Design review of a minibinder against human TREM-1

The binder covers a surface of the Ig-like V-type domain of human TREM-1 (triggering receptor expressed on myeloid cells 1) made up of strand residues, a short helical stretch carrying both charges, and neighbouring loops with aromatic side chains. The binder has 80 residues and meets this surface with helices 1 and 3. All structures and binding outcomes here are computed, not measured.

Target sequence: EEKYELKEGQTLDVKCDYTLEKFASSQKAWQIIRDGEMPKTLACTERPSKNSHPVQVGRIILEDYHDHGLLRVRMVNLQVEDSGLYQCVIYQPPKEPHMLFDRIRLVVT

Starting binder: SDANERRFYKALNKIARLIRIAKEERAANGPDSPKLKRILAELRRNVGKLEAFEIEGEPTEEQERYRQLYLARGRAVLAQ

Modelled complex:
């Protein structure tokens, strides 16, 4: 678990590395994890995921760089209510998602 | 198992990340950066974990190819 401490109005900018040889075209998702619940998908790339093509869902922007094996996740204009636990995944329903790396603890003050 | 496979790819993804941030730190702050030294120490630990990782069942050719590829990439960065 990595911790990010930011202030309201700032932008969270997370780089989620993946094994590009395996997952370049895979759908990627940004999820929030709440106690006692299944992870909730807040935004996802297309299927297949498009290279260098931003996908925006509200204040969340995903951009997948296939050649570098990197999903860039931005959450703009952060609010205190955005505080929580998040993860980048390879999204493959009905199979369980692959977590790309450690979960992210966001604290917005 | 699916869980073991997810842990395998998570280990590969972690090494990909450590390689990227090591290269970025070296480019920005040079080879003597204390932050770079910490990143390389973590990379060394994770290369060791990948080398020792036990894939349940019969590992596929693809899985072993990716293991060797990321071991080689991690080791190359450590040797710089």
């Amino acid at each position: 678990e990595e911790k990010y401490e930011l202030k309201e109005g700032q932008t969270l900018d997370v780089k989620c590395d993946y094994t590009l040889e395996k997952f370049a075209s895979s759908q990627k998702a940004w999820q929030i994890i709440r106690d006692g619940e299944m992870p909730k998908t807040l935004a996802c790339t297309e299927r297949p995921s498009k290279n260098s093509h931003p996908v925006q869902v509200g204040r969340i922007i995903l951009e997948d760089y296939h050649d570098h094996g990197l999903l860039r996740v931005r959450m703009v204009n952060l609010q205190v209510e955005d505080s929580g636990l998040y993860q980048c995944v390879i999204y493959q329903p009905p199979k369980e998602p692959h977590m790309l790396f450690d979960r992210i603890r966001l604290v917005v003050t | 198992s699916d869980a073991n496979e997810r842990r395998f790819y998570k280990a590969l993804n972690k090494i990909a990340r450590l390689i990227r941030i090591a290269k970025e730190e070296r480019a920005a702050n040079g080879p003597d950066s204390p932050k770079l030294k910490r990143i390389l120490a973590e990379l060394r630990r994770n290369v060791g974990k990948l080398e020792a990782f036990e894939i349940e069942g019969e590992p596929t050719e693809e899985q072993e190819r990716y293991r060797q590829l990321y071991l080689a990439r991690g080791r190359a960065v450590l040797a710089q």

Each mutant is built on the incumbent, the best design so far, and compared with it. Replacements are always in the binder.

Mutant 1. N13Q lengthens a helix 1 asparagine that rests against target Y18 and L100 and hydrogen-bonds to the side chain and backbone of target T19. Predicted binding drops sharply, and the replacement is discarded. Q13 bonds to target H98 and the L100 backbone instead of T19. The extra methylene probably carries the amide past its original partner without adding much packing.

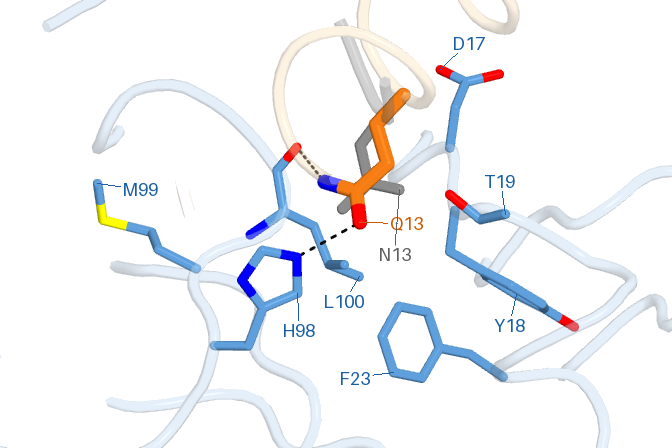
N13Q, with the old side chain in gray, the new one in orange, and target residues including Y18, T19, H98 and L100 in blue. These views use one predicted model apiece and draw its polar contacts as dashes; a bond that most other predictions lack is treated as absent in the text.

Mutant 2. R20I removes a helix 1 arginine that forms a salt bridge with target D17 and lies against target K15 and L70. The model has it binding far worse, so R20 stays. No reliable pose emerges, but a short, branched hydrocarbon presumably cannot replace arginine's reach and charge.

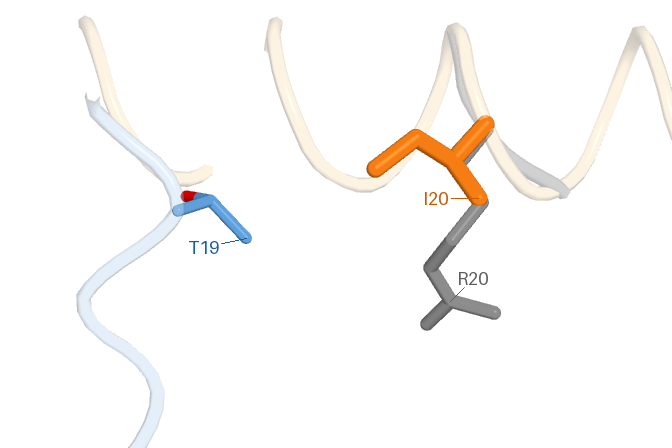
R20I near target T19, with the old binder laid onto the new pose.

Mutant 3. N13Y puts a ring in place of the asparagine bonded to target T19. All told, the variant is predicted to bind about as well, and the incumbent stands. Y13 contacts target Y18, T19, F23, H98 and L100 and hydrogen-bonds to H98. This broad packing may repay the lost T19 bonds in a way glutamine cannot.

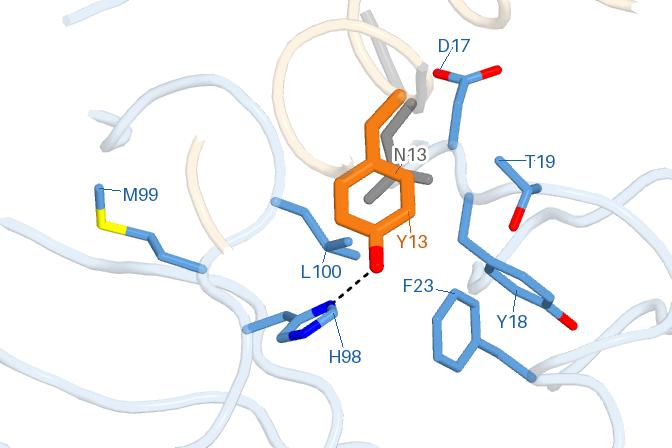
N13Y among target Y18, T19, F23, H98 and L100.

Mutant 4. N4Q/E64Q changes residues in helices 1 and 3, neither in steady contact with the target. The pair is a slight improvement for predicted binding and is carried forward. Neither glutamine makes a lasting contact, so the interface does not explain the gain.

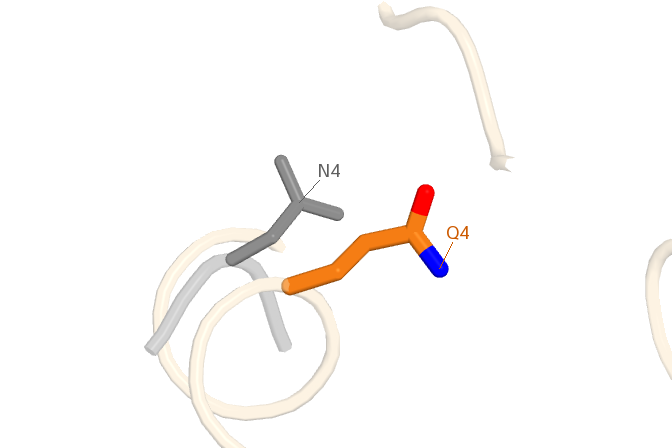
N4Q, with no target residue close enough to draw.

Mutant 5. R20Y exchanges the arginine that pairs with target D17, close to the like charge of target K15, for an aromatic residue. The replacement severely compromises modelled affinity and is dropped. The binder again cannot be placed with confidence. With both isoleucine and tyrosine faring badly, the salt bridge seems to outweigh any repulsion from K15.

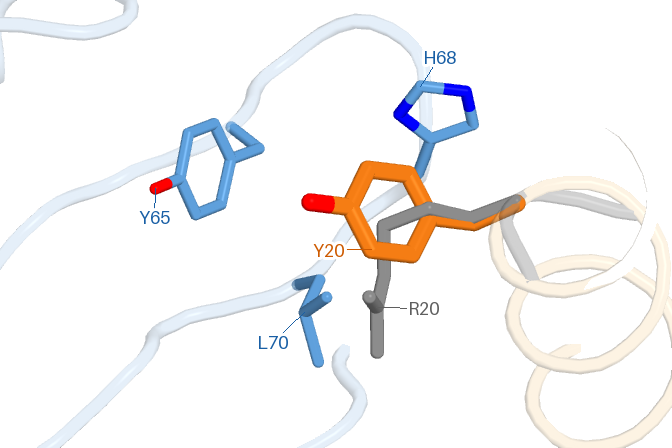
R20Y near target Y65, H68 and L70, with the old binder laid onto the new pose.

Mutant 6. R6A/I19M alters helix 1, where R6 leans on target E96 and H98 and I19 has no regular partner. With both introduced, the computed complex is about as tight, and neither is kept. A6 only grazes H98 and M19 stays out of contact, while binder K10 gains a salt bridge to target D102. The R6 contacts appear dispensable or readily offset.

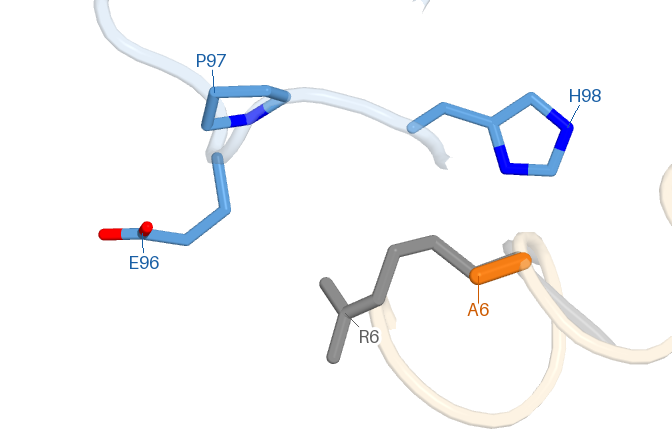
R6A beside target E96, P97 and H98.

Mutant 7. E5Y replaces a helix 1 glutamate in marginal contact with target K22, K95 and H98. Binding falls, according to the model, so E5 remains. Y5 lies against K22, but a negative charge near two lysines is probably worth more than that packing.

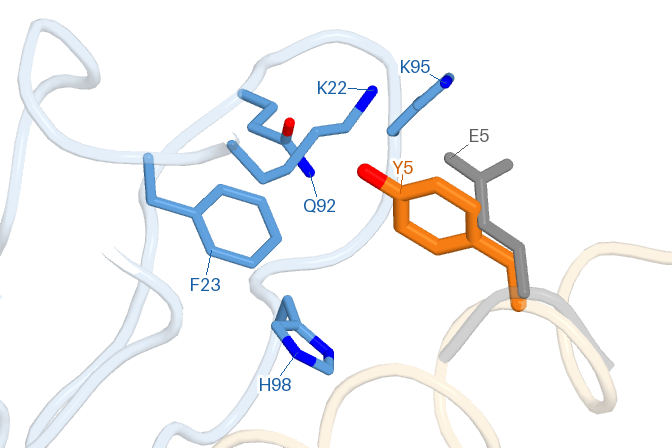
E5Y with target K22, F23, K95 and H98.

Mutant 8. Y66M replaces a helix 3 tyrosine that sits against target E21 and K22 and hydrogen-bonds to the E21 backbone. The design is predicted to bind slightly better and becomes the incumbent. M66 touches target T19 and E21, while binder N13 loses its bond to the T19 side chain. A slimmer, flexible residue may fit more easily here, though the contacts offer no clear cause.

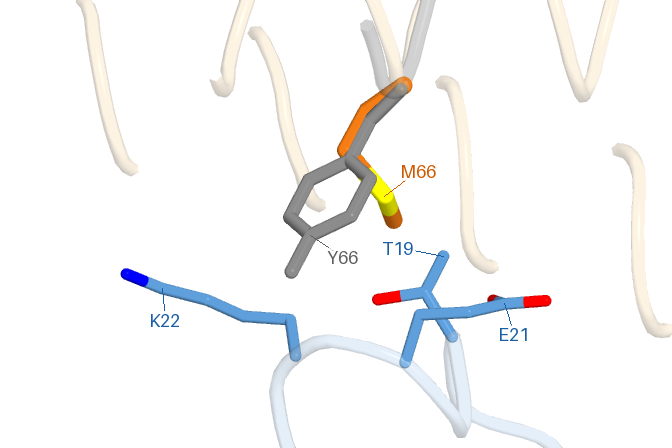
Y66M beside target T19, E21 and K22.

Mutant 9. N13D puts a charge on a residue that now contacts target Y18 and bonds to the target T19 backbone. This variant binds more strongly in the prediction and takes over as incumbent. D13 keeps both contacts, adds hydrogen bonds to the side chains of target T19 and H98, and reaches target F101; its own backbone also bonds to T19. Aspartate likely suits the site because it preserves asparagine's length while accepting hydrogen bonds at both oxygens.

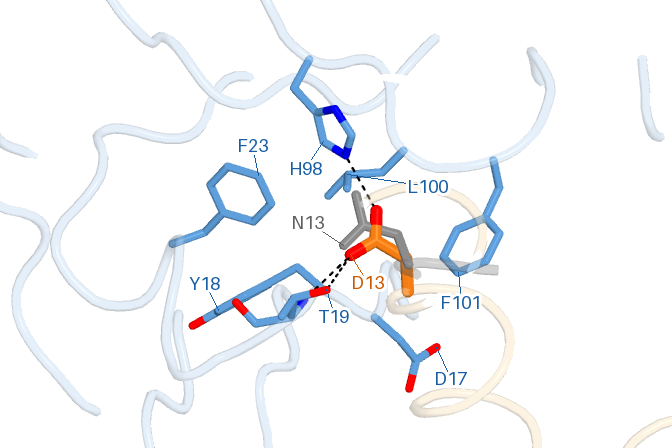
N13D among target Y18, T19, H98 and F101.

Mutant 10. E5Y/K10W changes two helix 1 residues: E5, now salt-bridged to target K22 and K95, and K10, which brushes target H98 and M99. Together they are a setback for predicted binding and are not retained. W10 lies across target M99, L100 and F101, and Y5 meets K22 with both bridges gone. E5Y is the likelier cause, given its result alone on an earlier incumbent.

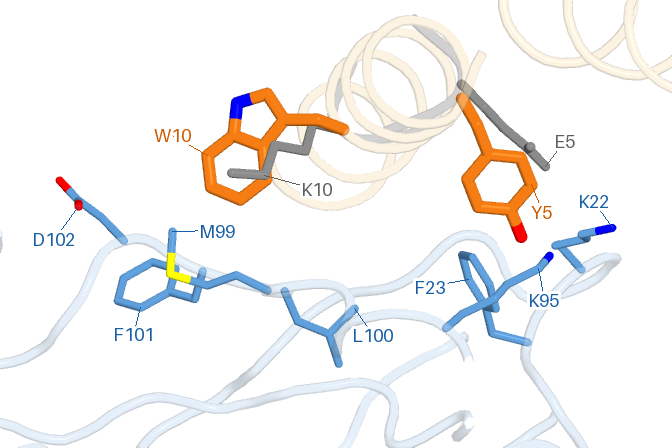
E5Y/K10W with target K22, K95, M99, L100 and F101.

Mutant 11. A11P places proline in helix 1 at a position with no stable target contact. The replacement leaves computed affinity about level and is not adopted. P11 also stays clear of the target, while binder D2 picks up target K95 and binder R6 regains target E96 and H98. Proline usually strains a helix, so this tolerance deserves caution.

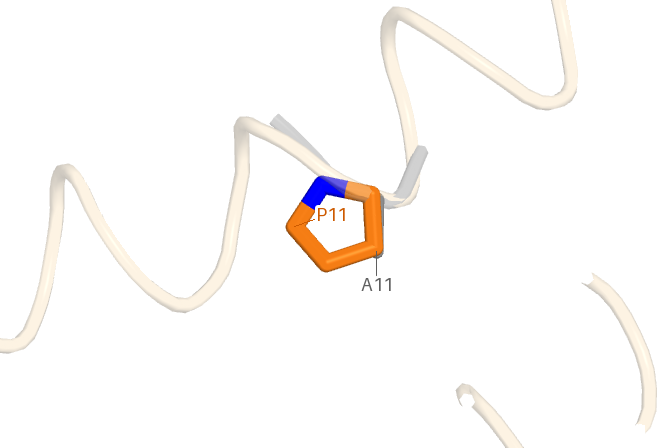
A11P, with no target residue near enough to show.

Mutant 12. K14G strips the side chain from a helix 1 lysine that just reaches target F101. The modelled complex is essentially no tighter or weaker, and K14 stays. G14 has no persistent contact, suggesting that the lysine contributes little in this incumbent.

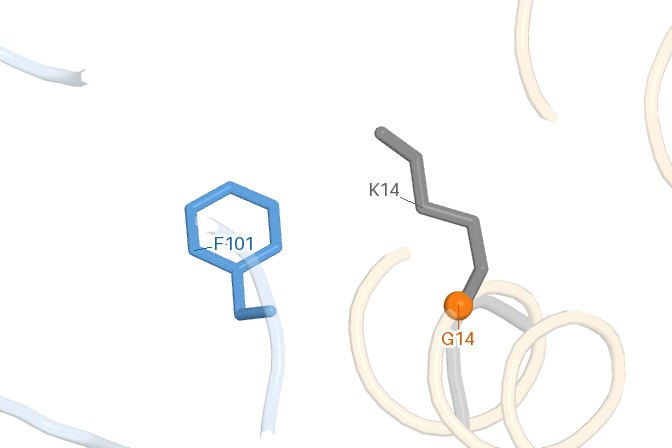
K14G beside target F101.

Mutant 13. Y9V shrinks a helix 1 tyrosine nestled against target T19, K22 and F23. Predicted binding holds roughly steady, leaving the incumbent in place. V9 keeps K22 and F23 and adds target H98, although binder E5 loses its bridge to target K95. A small nonpolar side chain apparently supplies enough packing.

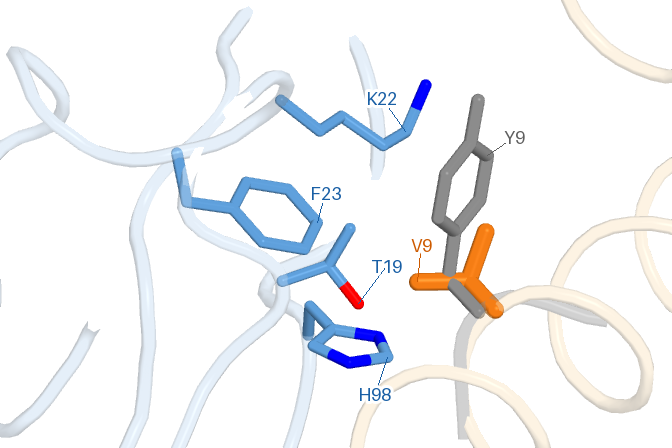
Y9V with target T19, K22, F23 and H98.

Mutant 14. K10F substitutes a ring for the lysine that skims target H98 and M99. The design is expected to bind much as before and is not carried forward. F10 covers target M99, L100 and F101, but binder E5 loses its bridge to target K95, and the D13 backbone its bond to target T19. Gains and losses may cancel.

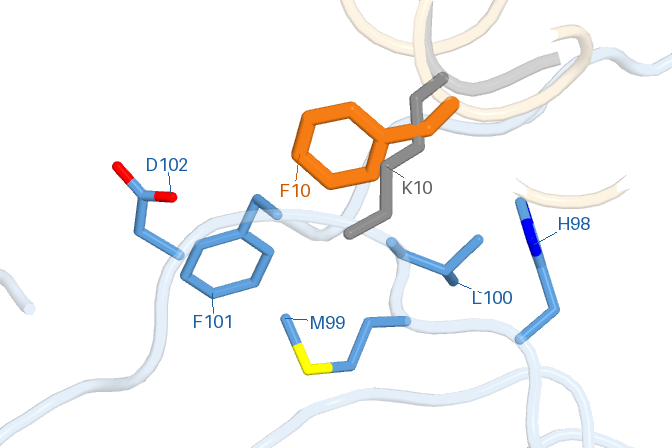
K10F beside target H98, M99, L100 and F101.

Mutant 15. Y9N puts a small polar amide where tyrosine meets target T19, K22 and F23. Overall, the variant binds far more weakly in the model and is discarded. N9 hydrogen-bonds to K22 but gives up the packing, and binder E5, L12 and D13 each lose a contact with K22 or T19. Since valine is tolerated, the position seems to need nonpolar surface more than size.

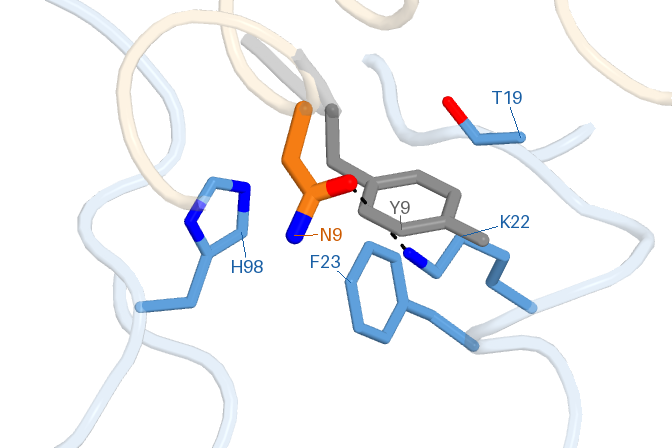
Y9N with target T19, K22, F23 and H98.

Mutant 16. L69K brings a positive charge to a helix 3 position that rests on target E21. It sets predicted binding back, so L69 remains. K69 forms a salt bridge with E21 while binder R73 loses its own, so the lysine probably just displaces an existing partner.

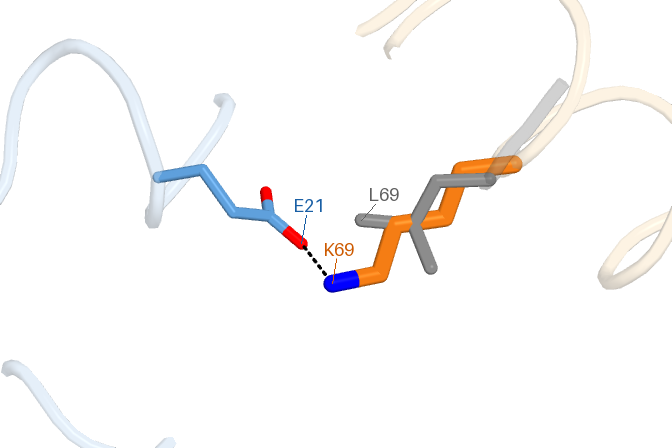
L69K beside target E21.

Mutant 17. R6Y/A16H changes two lightly engaged helix 1 residues, R6 near target H98 and A16 near target D17 and Y18. The pair greatly reduces computed affinity and is dropped. Y6 lies on H98, and H16 presses against target Y18 and G69, bonding to their backbones and that of target H68. Meanwhile binder Y9 loses target T19 and F23, and binder E5 its bridge to target K22. Bulk at position 16 may shift the helix, but neither replacement is tested alone.

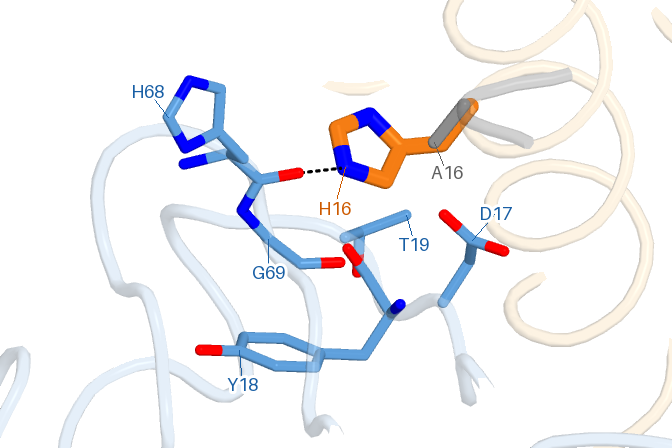
A16H among target D17, Y18, H68 and G69.

Mutant 18. Q64E restores the starting glutamate at a helix 3 position without steady target contact. The predicted complex is about equally tight, and Q64 is kept. E64 also finds no target partner. This suggests that position 64 matters little, without establishing Q4 as the source of the earlier slight gain.

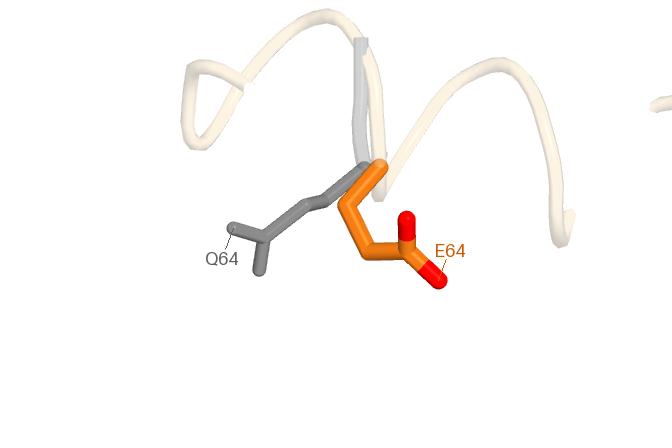
Q64E, with no target residue close enough to draw.

The best design overall is N4Q/N13D/E64Q/Y66M. It has a confidently modelled interface and is predicted to bind far better than the start.

Final binder: SDAQERRFYKALDKIARLIRIAKEERAANGPDSPKLKRILAELRRNVGKLEAFEIEGEPTEEQQRMRQLYLARGRAVLAQ

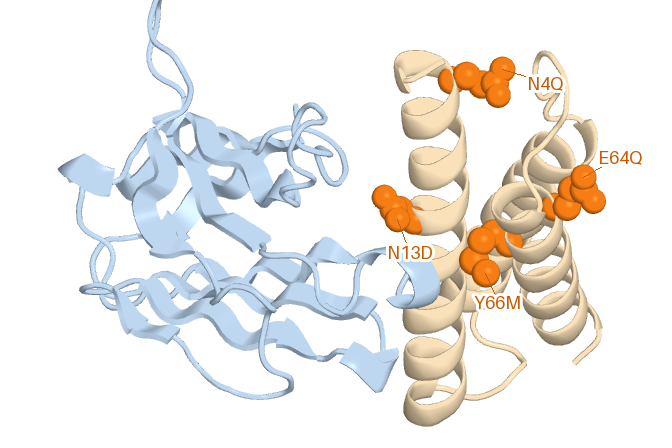
The final complex, with the target in pale blue, the binder in pale orange and side chains that differ from the start as orange spheres.

Against this target, the predictions favor a short hydrogen-bond acceptor at binder position 13, facing target T19 and H98, with aspartate the best of those tried. They favor complementary charges on either side: arginine at 20 for target D17, and glutamate at 5 near target K22 and K95. Position 9 needs nonpolar packing against target K22 and F23, which either tyrosine or valine provides. On helix 3, methionine is slightly preferred to tyrosine at 66, and leucine is preferred to lysine at 69. The modelled interface also pairs binder R17 with target D17, binder E62 with target K22, and binder Y70 and R73 with target E21, though no replacement tests them.

The predictions disfavor trading the charges at 5 or 20 for hydrophobic bulk, lengthening the amide at 13, placing a small polar residue at 9, and adding a rival cation beside R73. Enlarging position 16 is suspect, on less direct evidence. Extra aromatic packing from position 10 onto the target's M99 to F101 loop brings no predicted gain.